Interviewer: The target is an FtsJ domain-containing ribosomal RNA methyltransferase from Actinomycetota, possibly just one domain: MQLVTADLSFISITRVLPALIRACEQGGHLVLLVKPQFEAGKAEVSKGHGVITDPAIHDRVRQEVHSALIATGCDVLGWIDSPITGGDGNREFLVHATTDRPGFPA

The starting minibinder is: GPSEEFMLSIAEQMAKDMDRGLSPEEIVADFKKKFPDIKSVKPEDIPADPKDPDKKILVFIIRIN

A model of the two together, with the target as the first chain:
Amino acid sequence: MQLVTADLSFISITRVLPALIRACEQGGHLVLLVKPQFEAGKAEVSKGHGVITDPAIHDRVRQEVHSALIATGCDVLGWIDSPITGGDGNREFLVHATTDRPGFPA
Amino acid sequence: GPSEEFMLSIAEQMAKDMDRGLSPEEIVADFKKKFPDIKSVKPEDIPADPKDPDKKILVFIIRIN
Repeated sequence: MQLVTADLSFISITRVLPALIRACEQGGHLVLLVKPQFEAGKAEVSKGHGVITDPAIHDRVRQEVHSALIATGCDVLGWIDSPITGGDGNREFLVHATTDRPGFPA
Repeated sequence: GPSEEFMLSIAEQMAKDMDRGLSPEEIVADFKKKFPDIKSVKPEDIPADPKDPDKKILVFIIRIN
């Protein structure tokens, strides 16, 4: 069984999902660290000086990543809060998904 | 197959190792030590966008028995 995991900085996960999914075989797992400071809008990030503390923004970020995973053909199996705080105090989240793409190497 | 808790613990450990500043090779070694059910761990730089091959992201490709 295959698992692809990544901890990305300075780029939105939703923008690189096609690349992450291409690294997965069919039925492979993705477990990704979601960083709200890299998913939220520039104005929102600037207001908090790089730190997102608003729970409504956290919820929106998770929903946007969740929707992006579904739209690219993944199943989302779960979310947890990351036990690791970002270096500037940002809350971060882990998402677990499986790809349901047809197996290209088959 | 591996439980959701196991899958999330792998990603948690990757995040901890990255935060500690470990190199990809050090992360591979740490994973093999902490997760004996892992068959292989491979760090890989993949293009974020196929139209711009110079922009890469680091992923870890893991195989579990």

Where do they meet?

Designer: The binder's second strand pairs with the target's first through backbone hydrogen bonds to M1, L3 and T5. Its first helix lies across the target's sheet and neighbouring loops. Every structure and outcome here is computed, not measured.

Interviewer: The first trial is E4T+K16E, in that helix. What happens?

Designer: Binder E4 only grazes target H96 and its neighbours, while K16 rests on target I84. The design ranks about the same, so neither change stays. T4 hydrogen-bonds to H96, and E16 still meets I84, suggesting that this contact tolerates either charge.

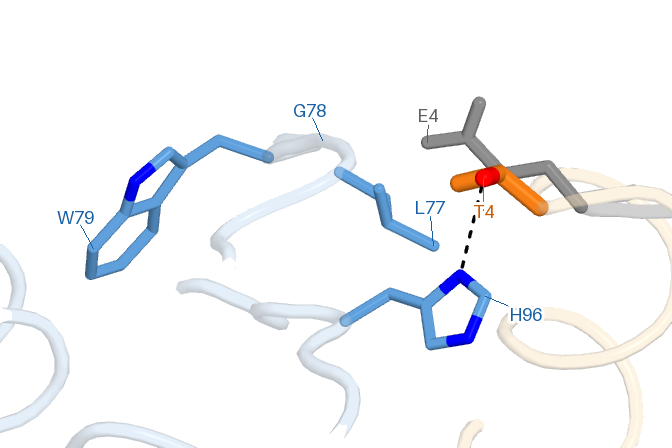
E4T near target L77, G78, W79 and H96, with the old side chain gray, the new orange and target residues blue. Each close-up shows one of several predicted models, with close polar atoms joined by dashes; a bond that most other predictions lack is treated as absent in the text.

Interviewer: And M18V+K55Y?

Designer: Binder M18 touches target D7, and loop residue K55 hardly reaches target I11. Predicted binding is essentially unchanged. V18 keeps its contact and Y55 settles against I11, apparently adding little.

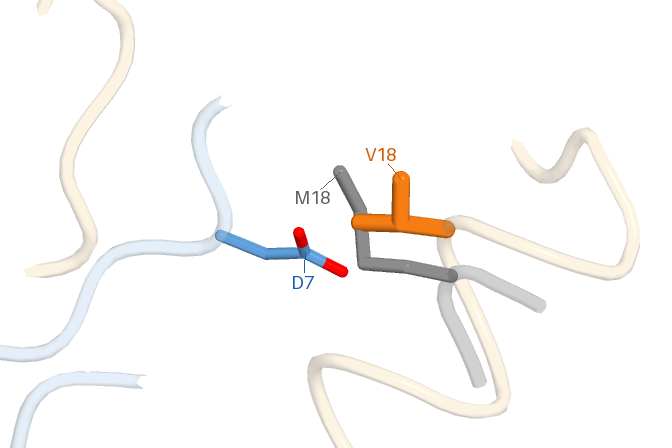
M18V beside target D7.

Interviewer: What about L8F?

Designer: Binder L8, on the first helix, leans on target I80. The variant is predicted to bind better and becomes the best design so far. F8 also reaches target V31, L94, V95 and H96, and binder E4 now hydrogen-bonds to H96. The broad ring probably covers this largely hydrophobic patch more fully.

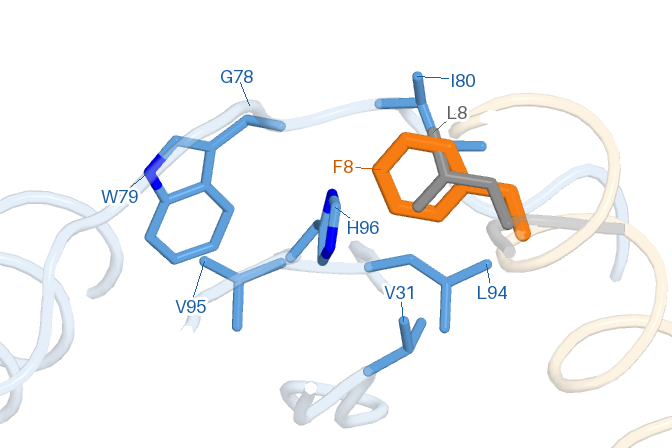
L8F among target V31, I80, L94, V95 and H96.

Interviewer: With F8 in place, what does I10V do?

Designer: Binder I10 sits against target L3. The ranking holds level, so isoleucine stays. Valine still reaches L3, so the extra carbon seems dispensable.

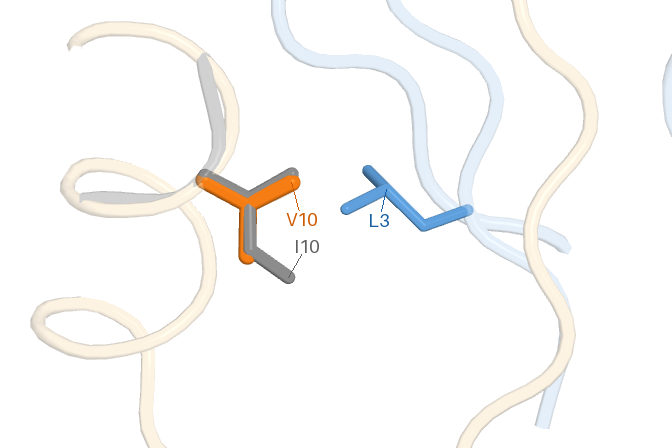
I10V next to target L3.

Interviewer: How does M14R fare?

Designer: Binder M14 lies over target T5, A6 and D7. The variant is less likely to bind, by the model. Arginine keeps those contacts and hydrogen-bonds to T5's backbone, but binder E4 loses target H96 and binder M18 loses D7. Accommodating a long, charged side chain may shift the helix.

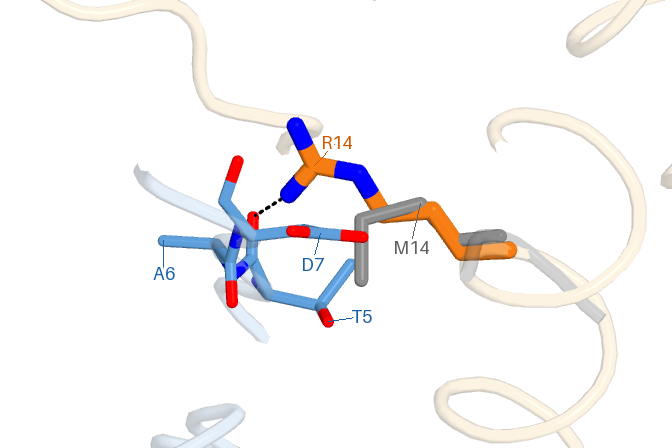
M14R over target T5, A6 and D7.

Interviewer: Next, E4D+P50Q?

Designer: Binder E4 both packs against and hydrogen-bonds to target H96, and loop residue P50 touches target R22. This ranks neither higher nor lower. D4 keeps just the hydrogen bond and Q50 still meets R22, which may be enough.

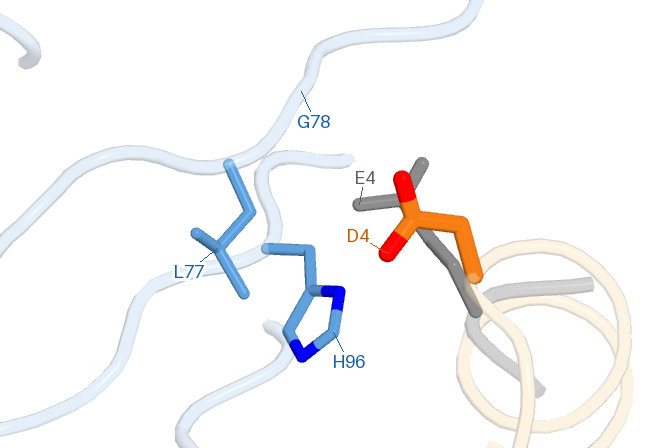
E4D near target L77, G78 and H96.

Interviewer: And F8I+M14R?

Designer: Binder F8 covers the patch around target L94, and M14 spans target T5 to D7. The pair is predicted to bind far worse. I8 retains only target I80, and binder E4 loses target H96, though R14 forms a salt bridge with D7. M14R alone costs less, so losing the ring probably deepens the drop.

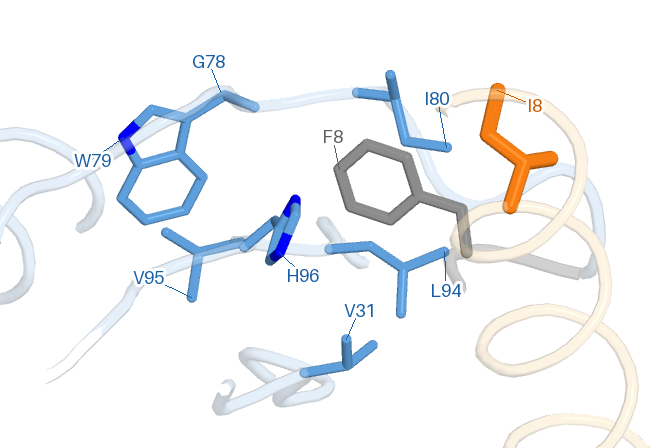
F8I among target V31, I80, L94, V95 and H96.

Interviewer: What about P50E?

Designer: Binder P50 rests against target R22. The design is about as likely to bind, by the model, and proline stays. Glutamate adds a salt bridge to R22, but water may compete for both charges, leaving little gain.

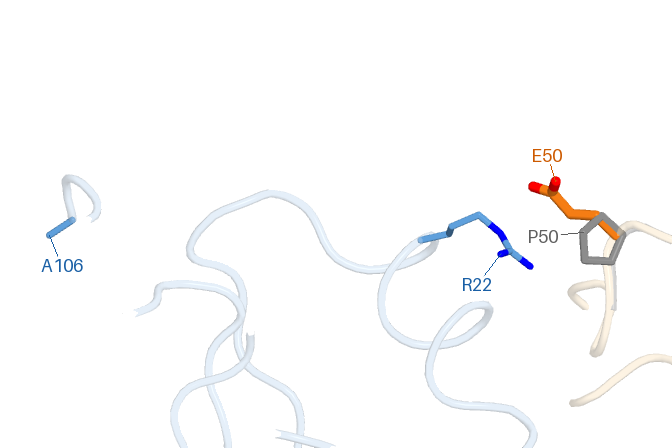
P50E near target R22 and A106.

Interviewer: Then P2I+A11D?

Designer: Binder P2, before the helix, touches target M1, and A11 faces target V31. The result ranks lower. I2 extends to target L3 and H29, while D11 trades V31 for L94 and a hydrogen bond to target S82. Binder E4 loses target H96. A charge among hydrophobic residues is a plausible cause, but the changes aren't separated.

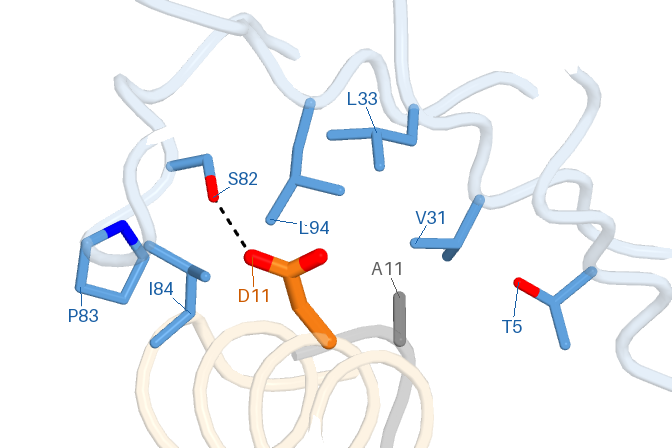
A11D near target V31, S82 and L94.

Interviewer: How about M14S+I64M?

Designer: Binder M14 covers target T5 to D7, and I64, on the pairing strand, touches target M1 and L3. This is predicted to bind worse. Serine makes no lasting contact, and M64 keeps its backbone bond to M1 but loses L3. Either loss of packing could be responsible.

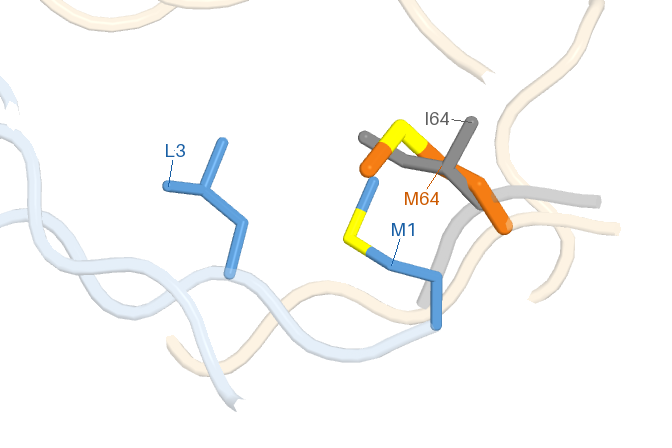
I64M beside target M1 and L3.

Interviewer: And L58F, on that strand?

Designer: Binder L58 only brushes target A6 and L8. The ranking is about the same. Phenylalanine gets no closer, so its bulk seemingly has nothing to fill.

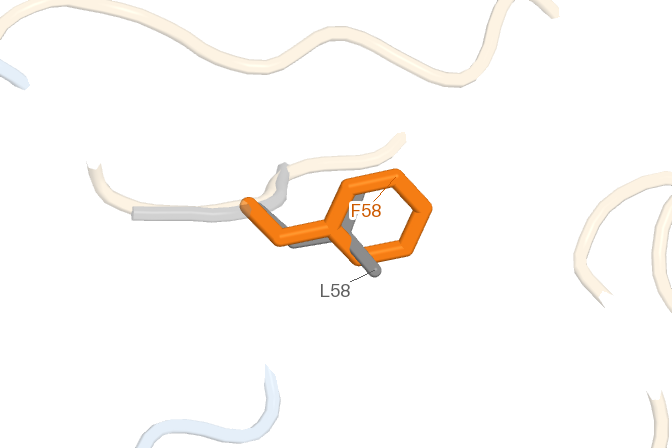
L58F, with no target residue near enough to draw.

Interviewer: What comes of F8L+A29K+K34Q?

Designer: Binder F8 fills its patch, while A29 and K34, on the second helix, have no stable target contact. By the model, this is less likely to bind. Leucine reaches only target I80 and the other two remain off the interface, so the missing ring is the likeliest explanation.

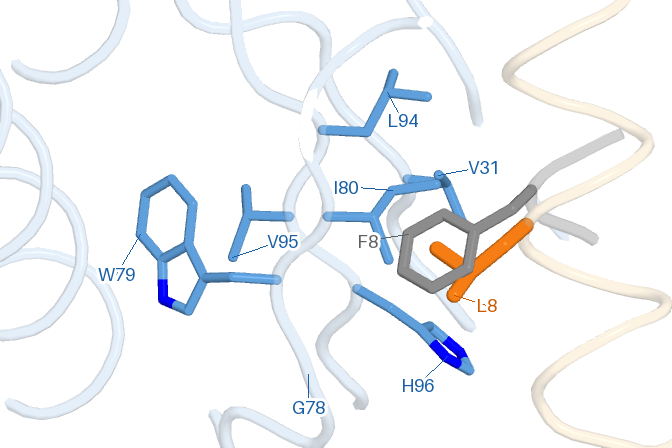
F8L among target V31, I80, L94, V95 and H96.

Interviewer: And E4Q+A11F+I46N?

Designer: Binder E4 holds target H96, A11 meets target V31, and I46, on the first strand, touches target A19. The design ranks far lower. Q4 keeps H96, and F11 spreads across target T5 to D7, L33, I84 and L94 as well as V31. However, N46 loses A19, binder F8 loses target V95, and binder K16 loses I84. Crowding at 11, lost packing at 46, or both could explain it.

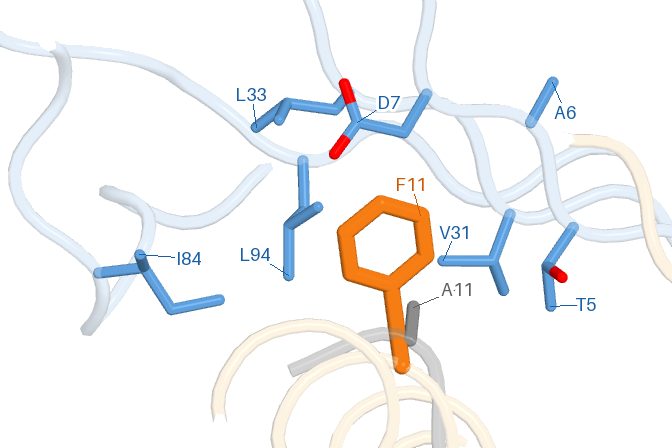
A11F amid target T5, A6, D7, V31, L33, I84 and L94.

Interviewer: What does M18Y do?

Designer: Binder M18 lies against target D7. Tyrosine is predicted to bind worse. It still touches D7, but binder D19 now sits close to that same negative charge. Since valine seems tolerated, the bulky ring may force an unfavorable arrangement.

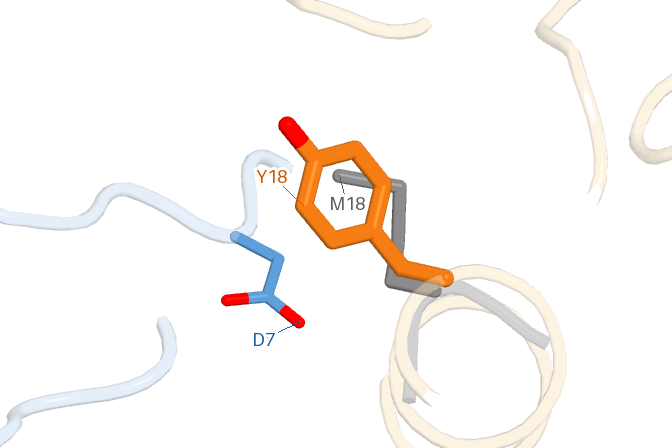
M18Y beside target D7.

Interviewer: And E4R+I64M?

Designer: Binder E4 hydrogen-bonds to target H96, and I64 contacts target M1 and L3. This one ranks lower. R4 gives up the hydrogen bond, while M64 keeps its contacts. That points toward arginine, although I64M appears in another lower-ranked pair and may contribute.

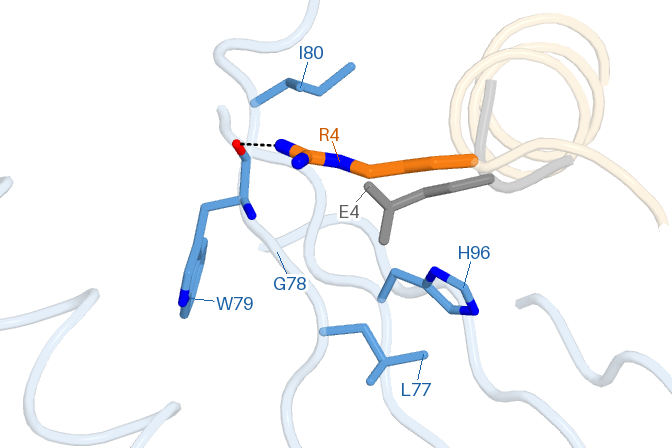
E4R near target L77, W79, I80 and H96.

Interviewer: How does M7L+E12A do?

Designer: On the first helix, binder M7 touches target M1, L3, H29 and H96, and E12 touches target P83. The pair is more likely to bind, by the model, and becomes the best design so far. L7 keeps all but L3, and A12 still meets P83. The contacts don't explain the gain. Both residues favor helices and have less flexibility to lose on binding, which may help.

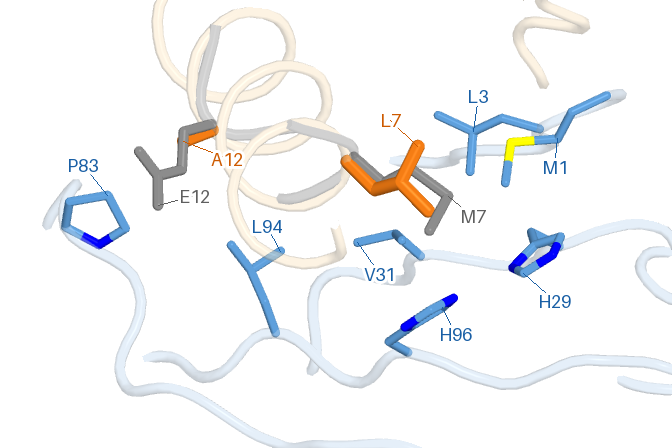
M7L+E12A near target M1, L3, H29, P83 and H96.

Interviewer: On that background, E4T+D19R+F31L?

Designer: Binder E4 holds target H96, D19 barely reaches target G87 from the first helix, and F31, on the second, has no consistent contact. The design ranks higher, and all three changes stay. T4 keeps H96, and L31 remains off the interface. R19 forms salt bridges with target D7 and E92, packs against I84 and hydrogen-bonds to T85's backbone, though it nears the target's positive K35. Binder A15 gains target D7 and L33. Matching this acidic spot is the likely benefit, but D19R is never tried alone.

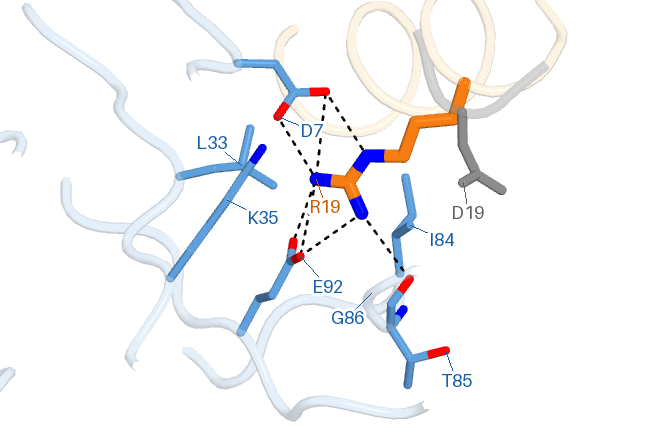
D19R among target D7, K35, I84, T85 and E92.

Interviewer: Which design is best overall?

Designer: That last one, E4T+M7L+L8F+E12A+D19R+F31L. It is predicted to bind far better than the start, with a confidently modelled interface: GPSTEFLFSIAAQMAKDMRRGLSPEEIVADLKKKFPDIKSVKPEDIPADPKDPDKKILVFIIRIN

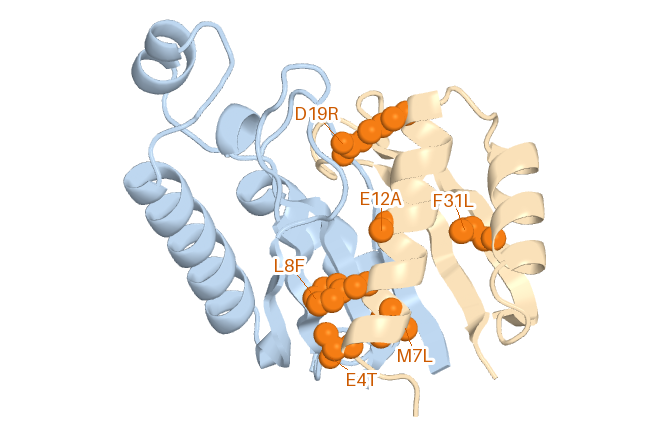
The final complex, with the target pale blue, the binder pale orange and side chains that differ from the start as orange spheres.

Interviewer: So what does this target want?

Designer: The predictions favor a strand pairing with target M1, L3 and T5 through binder positions 60, 62 and 64, alongside a closely fitted helix. The clearest preference is phenylalanine at binder 8, over the patch around target L94. They also favor methionine at 14 and, on evidence from combined changes, a hydrogen-bonding partner for target H96 at 4, leucine at 7, alanine at 11 and 12, isoleucine at 46 and 64, and arginine at 19, facing target D7 and E92.

They disfavor leucine or isoleucine at 8, arginine at 14 and tyrosine at 18. Less certainly, they argue against arginine at 4, charge or bulk at 11, and serine at 14. Extra contacts alone, even salt bridges, don't ensure better predicted binding.